# Mutating a 76-residue minibinder against an anti-sigma factor antagonist

The target was the anti-sigma factor antagonist from Phycisphaerae bacterium.

Target sequence: MNLQDYENENGPVKRIEIDGEKATVTLSNDIDMDCSPDVRVALQVLIQRKIPVIHIDLREVPHMDSSGLATLIEALQRIKRYKGKLVLYGLQNRVKSVFEIAKLTDIFEIK

Starting binder: MEDEEEIEKLEKKIERLDRYLEMIIKLLKKADEKEEEDEEEEEEEEILFDILKPLVEKYLRLVKRLERMKKKKKKR

Backbone model:
Amino acid sequence: MNLQDYENENGPVKRIEIDGEKATVTLSNDIDMDCSPDVRVALQVLIQRKIPVIHIDLREVPHMDSSGLATLIEALQRIKRYKGKLVLYGLQNRVKSVFEIAKLTDIFEIK
Amino acid sequence: MEDEEEIEKLEKKIERLDRYLEMIIKLLKKADEKEEEDEEEEEEEEILFDILKPLVEKYLRLVKRLERMKKKKKKR
């Protein structure tokens, strides 16, 4: 399957784009217990390929609960195993607040 | 009256988890500042991540519960 063509208009993983050493995963919808498995699978594919820099585009994610946060923490842990970098991008205010409450702004690179 | 006591107990529990969370995060930041790590340091970082994930889930669950209890108390 060509990841450059991956799109799911109704799913939480809207698009995956790989450009050399960088991948961008565009997420949408609320990232909760129902959607977190799809996000985990998408990130696992990139992690298995040891993509050096993974960006997660959150501009279309209005809500995230602890299940979503746990998925991102797991991804960060696995990415650090191969010295990769995880960057979160475009957090909406409500999601940003959840990261701040959980004290996660200090361990994630957020732009 | 009993709701107020339960809120105070929950607040104290959240404060303890907050300190643990802050300590884990400080240790993870310290590990990131080192560009070279040996195998023991890498194992310690893995342990910290293994602790962090469930700690965040529990912490957020309790914070959400506290917010619900405070909202219920404020309604008239």

All structures and binding changes described here were predicted by computation, and none was measured.

## 1. Tyr59→Leu

Tyr59→Leu, in the binder's second helix, yielded a mutant predicted to grip the target about as firmly as the starting design. The tyrosine had rested against target Ile101, whereas the smaller leucine only grazed it. Nearby packing rearranged, and binder Lys53 lost its salt bridge to target Glu74. The aromatic ring appeared dispensable, and the starting design remained the current lead.

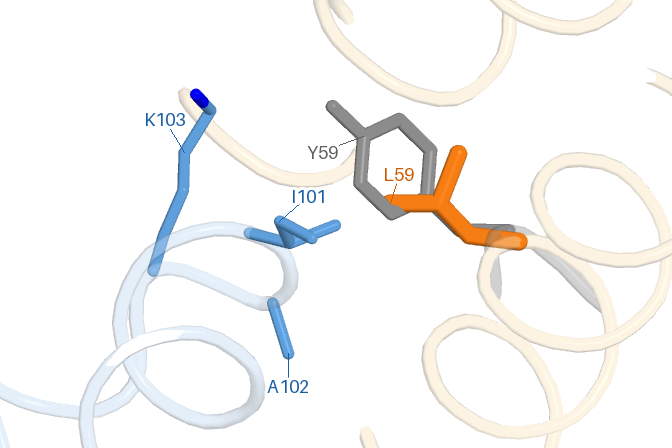
Tyr59→Leu beside target Ile101, Ala102 and Lys103, with the old side chain gray, the new one orange and target residues blue. Each close-up shows one of several predicted models, with close polar atoms joined by dashes; the text follows the consensus of the predictions, so the two can differ.

## 2. Ile25→Asn

The Ile25→Asn mutant was predicted to engage the target far less strongly than the current lead did. Ile25, in helix 1, had lain against target Lys103 and Ile107. Asparagine kept both contacts and added a hydrogen bond to the Lys103 backbone. That bond probably could not repay the cost of stripping water from an amide in a nonpolar spot.

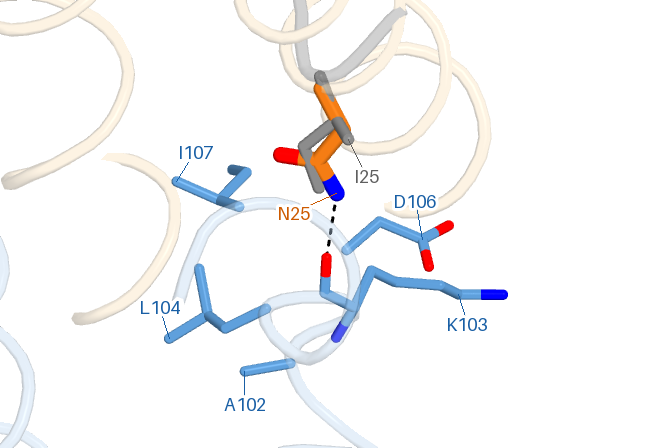
Ile25→Asn with target Lys103, Ile107 and their neighbors.

## 3. Glu42→Phe and Phe49→Leu

Computationally, the binder carrying Glu42→Phe and Phe49→Leu, both in helix 2, bound unfavorably compared with the current lead. Phe49 had spanned target Ile73, Leu76, Gln77 and Lys80, while leucine reached only Gln77. Position 42 traded a salt bridge with target Lys83 for packing against Lys80 and Arg81. Reduced coverage at position 49 was a plausible cause, although neither mutation was tried alone.

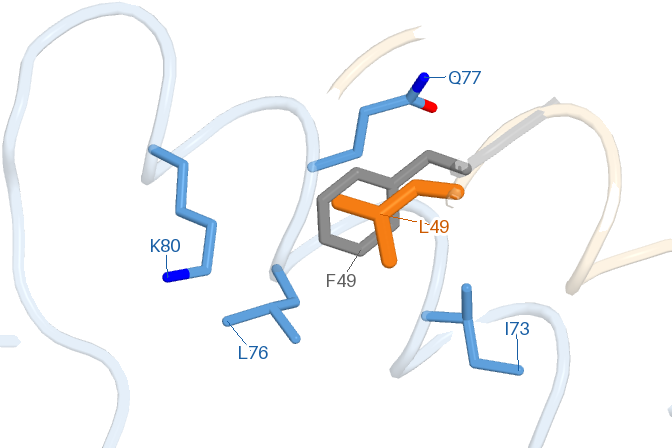
Phe49→Leu facing target Ile73, Leu76, Gln77 and Lys80.

## 4. Val63→Tyr

The Val63→Tyr mutant was compared with the current lead, and its predicted binding was judged equivalent. Val63, in helix 2, had only brushed target Ile101. Tyrosine made fuller contact with it, but the added packing brought no evident benefit, and valine was kept.

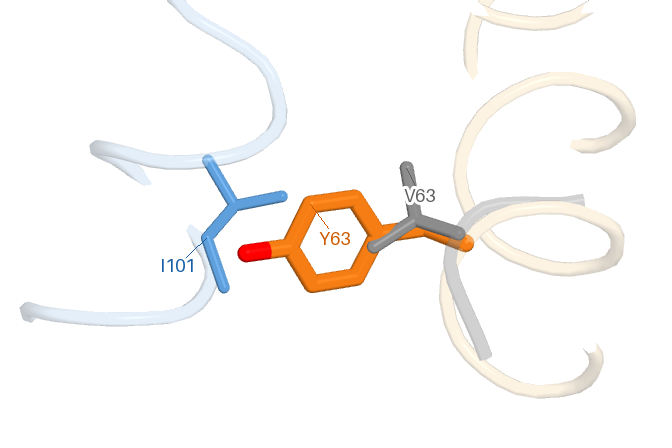
Val63→Tyr next to target Ile101.

## 5. Val63→Trp

Val63→Trp left the binder's predicted potency essentially unchanged. Like tyrosine, tryptophan settled against target Ile101, while binder Ile25 lost contact with target Lys103. Position 63 seemed to be a tolerant edge site that accepted large rings without rewarding them. The mutation was not carried forward.

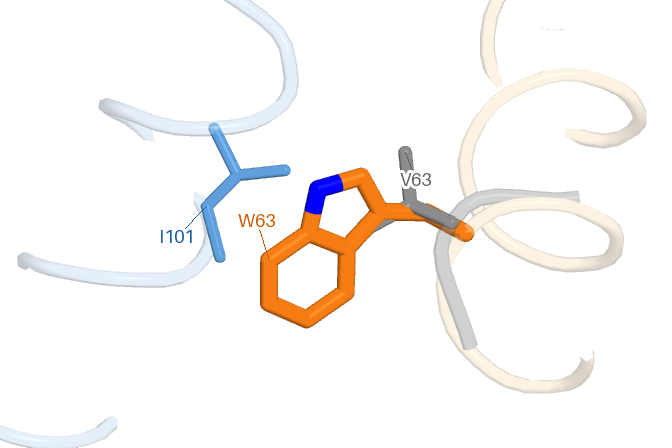
Val63→Trp next to target Ile101.

## 6. Leu21→Ser

The Leu21→Ser mutation severely hurt predicted binding. From helix 1, leucine had covered target Ala102 and Lys103. The short, polar serine made no lasting contact, and binder Leu52 also came away from target Ile73. Leu21 probably both buried target surface and supported the packing around it.

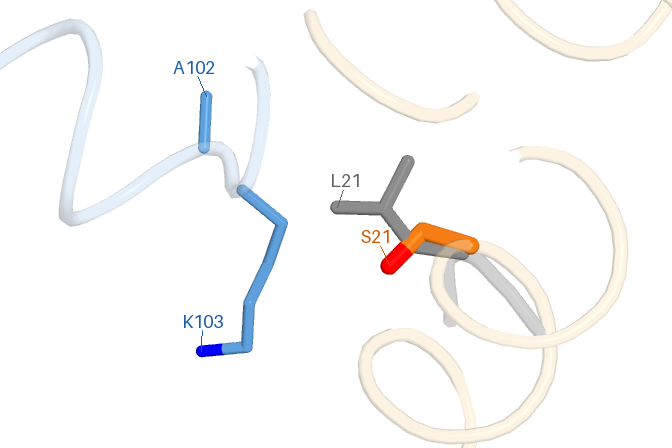
Leu21→Ser opposite target Ala102 and Lys103.

## 7. Phe49→Asn

Phe49→Asn yielded a binder expected to grip the target far less firmly than the current lead. The mutant could not be placed reliably on the target, so its contacts were unknown. As a single mutation, it suggested that the interface depended on the ring lying across target Ile73, Leu76, Gln77 and Lys80, a surface that a small amide would cover poorly.

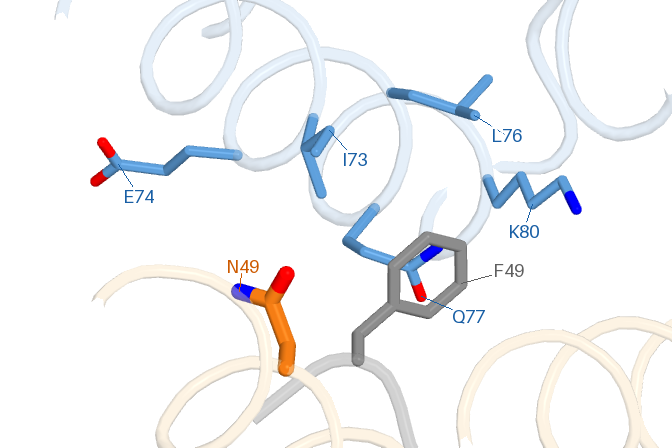
Phe49→Asn with target Ile73, Glu74, Leu76, Gln77 and Lys80.

## 8. Phe49→Thr and Val56→Met

With Phe49→Thr and Val56→Met, the modelled binder engaged the target much less strongly than the current lead did. Again, no trustworthy binding arrangement emerged. Val56, in helix 2, had sat against target Ile73 and Leu104. Losing the binder's Phe49 ring could have been enough to explain the decline, so the effect of methionine remained unresolved.

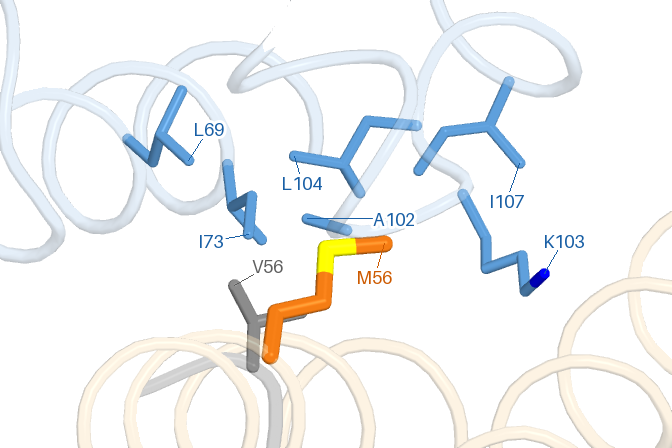
Val56→Met, with the mutant laid onto the earlier design's pose, near target Leu69, Ile73, Ala102 and Leu104.

## 9. Tyr59→Leu and Lys70→Gln

In the calculations, the binder carrying Tyr59→Leu and Lys70→Gln bound favorably compared with the current lead, and both mutations were carried forward. Leu59 again only skimmed target Ile101. Binder Val56 gained contact with target Ala102, and binder Leu60 exchanged Ala102 for target Val98.

The same repacking had accompanied Tyr59→Leu alone without benefit, which pointed to Lys70→Gln or to the combination. Position 70, late in helix 2, had no stable target contact before or after, so the contacts did not explain the gain.

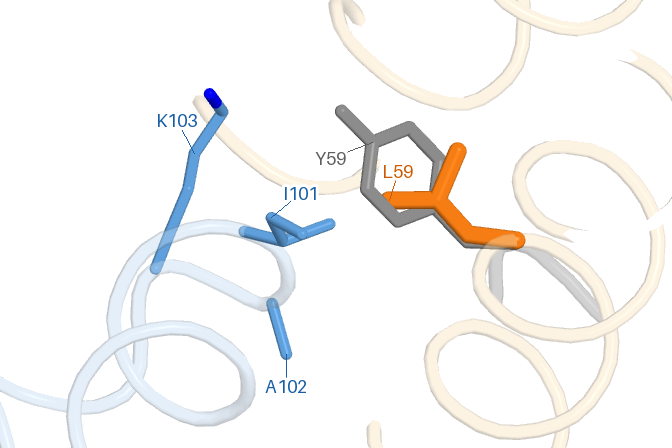
Tyr59→Leu near target Ile101, Ala102 and Lys103.

## 10. Glu37→Trp and Leu52→Tyr

The mutant combining Glu37→Trp and Leu52→Tyr was weighed against the current lead, and its computed binding was far worse. In the binder's loop, position 37 gave up a salt bridge with target Lys83 to lean on Arg81. In helix 2, Tyr52 kept leucine's contact with target Ile73 and hydrogen-bonded to the Ala102 backbone.

The binder also shifted, and its Glu42 and Glu45 lost their salt bridges to target Lys83 and Lys80. The added bulk may have forced that move, but neither mutation could be singled out.

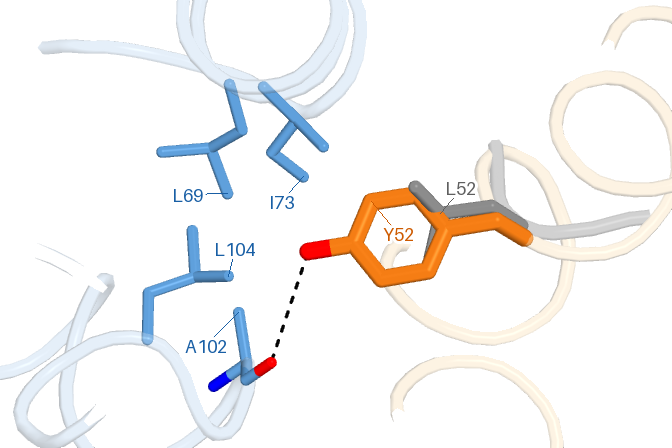
Leu52→Tyr, with the old binder laid onto the new pose, among target Leu69, Ile73, Ala102 and Leu104.

## 11. Lys53→Asn

Lys53→Asn rendered the binder less potent in the prediction. From helix 2, lysine had touched target Ala70 and formed a salt bridge with Glu74. The shorter, uncharged asparagine contacted target Ala70 and Ile73 but could not make that bridge. Other losses included the hydrogen bond from binder Asp50 to target Gln77. Lysine's reach and charge may both have mattered, and it was retained.

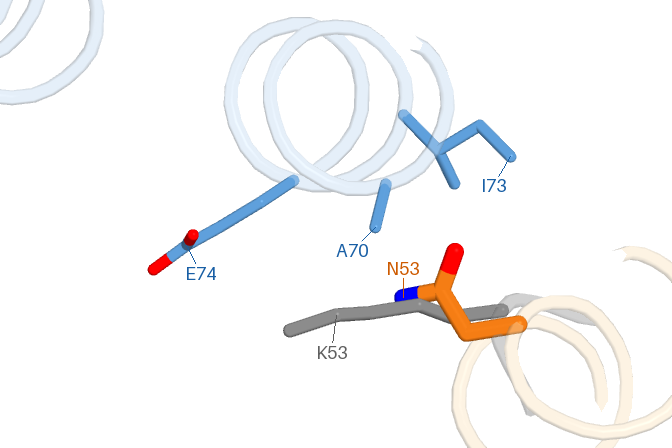
Lys53→Asn facing target Ala70, Ile73 and Glu74.

## 12. Glu46→Gln

The Glu46→Gln mutation was neutral for predicted binding and was not adopted. Glu46, in helix 2, had formed a hydrogen bond with target Gln77 and a salt bridge with Arg81. Glutamine lost the bridge but still touched both residues and added backbone-mediated hydrogen bonding with Gln77, which may have compensated.

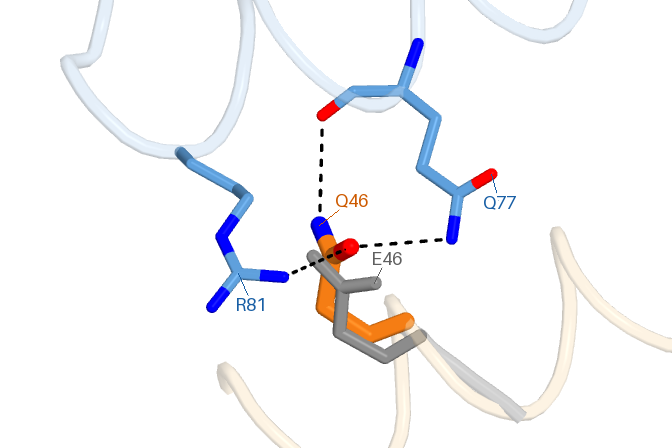
Glu46→Gln beside target Gln77 and Arg81.

## 13. Glu45→Arg

Glu45→Arg produced a binder predicted to grip the target more firmly, and this mutant became the current lead. Glu45, in helix 2, had formed a salt bridge with target Lys80. Arginine instead lay against that lysine, and binder Glu42 lost its bridge to target Lys83.

Charge pairing alone would have argued against this mutation. The long arginine side chain perhaps covered the hydrocarbon stem of Lys80 while keeping the charged tips apart, although the contacts did not fully explain the gain.

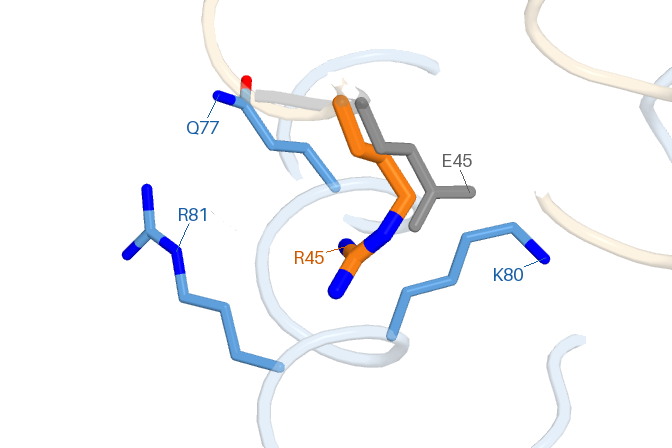
Glu45→Arg with target Gln77, Lys80 and Arg81.

## 14. Leu21→Ile and Lys53→Arg

The mutant with Leu21→Ile and Lys53→Arg was predicted to engage the target less strongly than the current lead did. Ile21 held on to target Lys103 but lost Ala102. Lys53 had by then been resting on target Ala70 and Ile73, whereas arginine contacted Ile73 and Glu74 and hydrogen-bonded to Gln77.

Binder Asp18 lost its salt bridge to target Lys103, and binder Leu52 and Val56 each lost packing. Either isoleucine's branching near the backbone or arginine's bulk could have disturbed the fit.

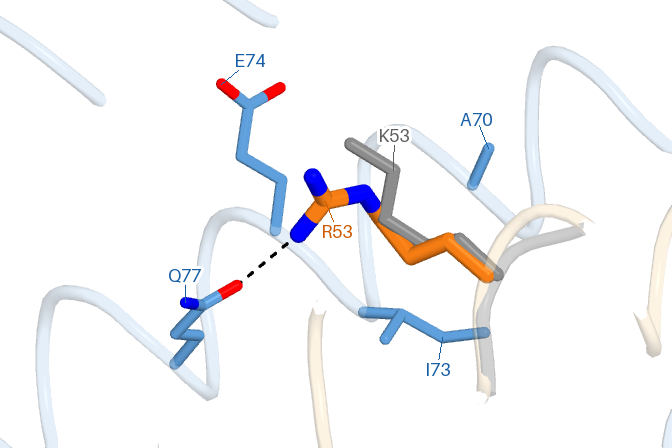
Lys53→Arg among target Ala70, Ile73, Glu74 and Gln77.

## 15. Lys74→Ala

Computationally, the binder carrying Lys74→Ala bound comparably to the current lead. This position, near the end of helix 2, made no persistent target contact with either side chain, consistent with the lack of effect. Lysine stayed.

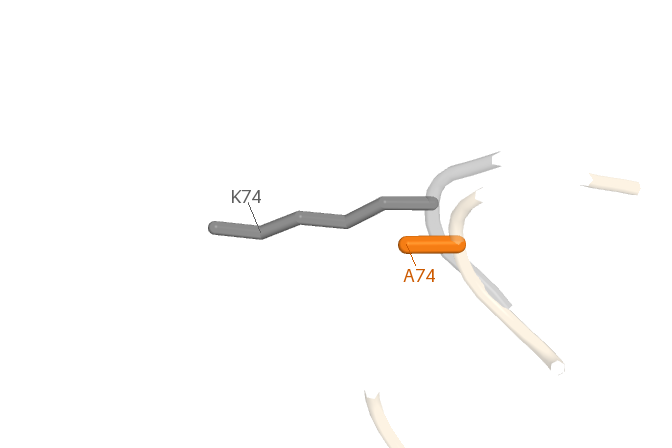
Lys74→Ala, with no target residue close enough to be drawn.

## 16. Lys29→His

The Lys29→His mutant was set against the current lead, and its predicted binding was judged worse. Lys29, in helix 1, had made only glancing contact with target Asp106 and Ile107. Histidine pressed against Asp106 and hydrogen-bonded to its backbone, so the contacts did not account for the decline. A mostly neutral histidine may have forfeited lysine's longer-range attraction to the aspartate.

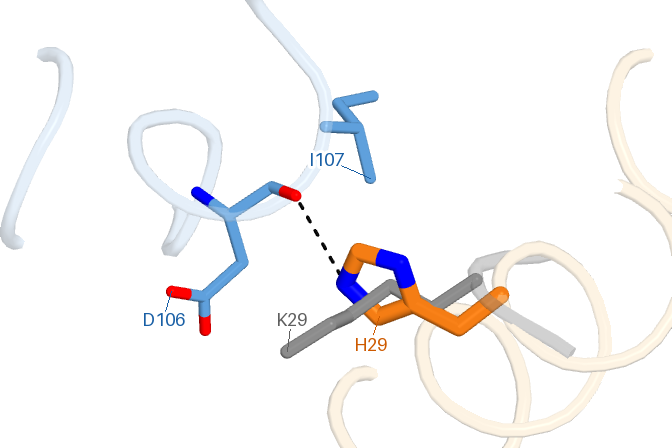
Lys29→His near target Asp106 and Ile107.

## 17. Glu42→Leu

Glu42→Leu made the modelled binder less potent than the current lead. Glutamate had only grazed target Arg81, and leucine found no steady partner. So small a change in contact explained little, but an acidic side chain plausibly suited the basic stretch of target Lys80, Arg81 and Lys83 better than an exposed nonpolar one.

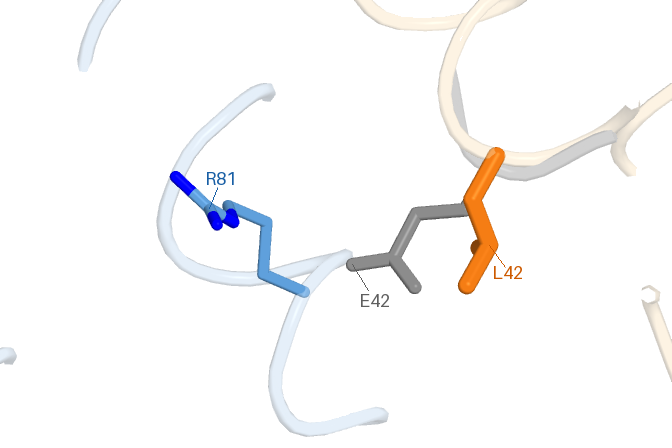
Glu42→Leu near target Arg81.

## The final design

The best design overall was mutant 13, which carried Glu45→Arg, Tyr59→Leu and Lys70→Gln. It was predicted to bind far better than the starting design, and its interface was modelled with confidence.

Final binder: MEDEEEIEKLEKKIERLDRYLEMIIKLLKKADEKEEEDEEEEEEREILFDILKPLVEKLLRLVKRLERMQKKKKKR

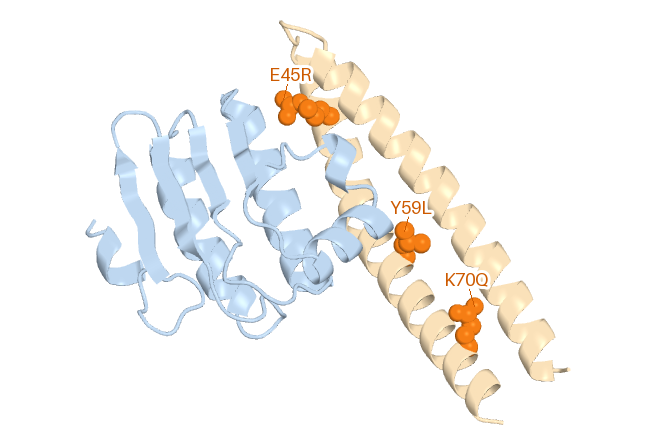
The whole final complex, with the target pale blue, the binder pale orange and the side chains that differ from the start as orange spheres.

## What this target wants from a binder

The predictions favored a nonpolar core drawn from both binder helices. Its best-supported members were an aromatic Phe49 across target Ile73, Leu76, Gln77 and Lys80, an aliphatic Leu21 against target Ala102 and Lys103, and an aliphatic Ile25 against target Ile107. Binder Leu52, Val56 and Leu60 extended this surface over target Ile73, Val98, Ile101 and Ala102, although none was mutated alone.

Around the core, the predictions favored charged binder residues: lysine at positions 29 and 53, glutamate at 42 and arginine at 45. Binder Asp18 and Asp32, never mutated, paired with target Lys103 and Lys80. Position 46 accepted glutamate or glutamine, and positions 59, 63 and 74 tolerated the replacements tried. Gln70 was favored alongside Leu59 for reasons that remained unclear.

The predictions argued most strongly against small polar residues at binder positions 21, 25 and 49, and against the bulky pairing of Trp37 with Tyr52. They also cautioned against trading a well-fitting side chain for a new hydrogen bond, since several mutants gained one while losing predicted affinity.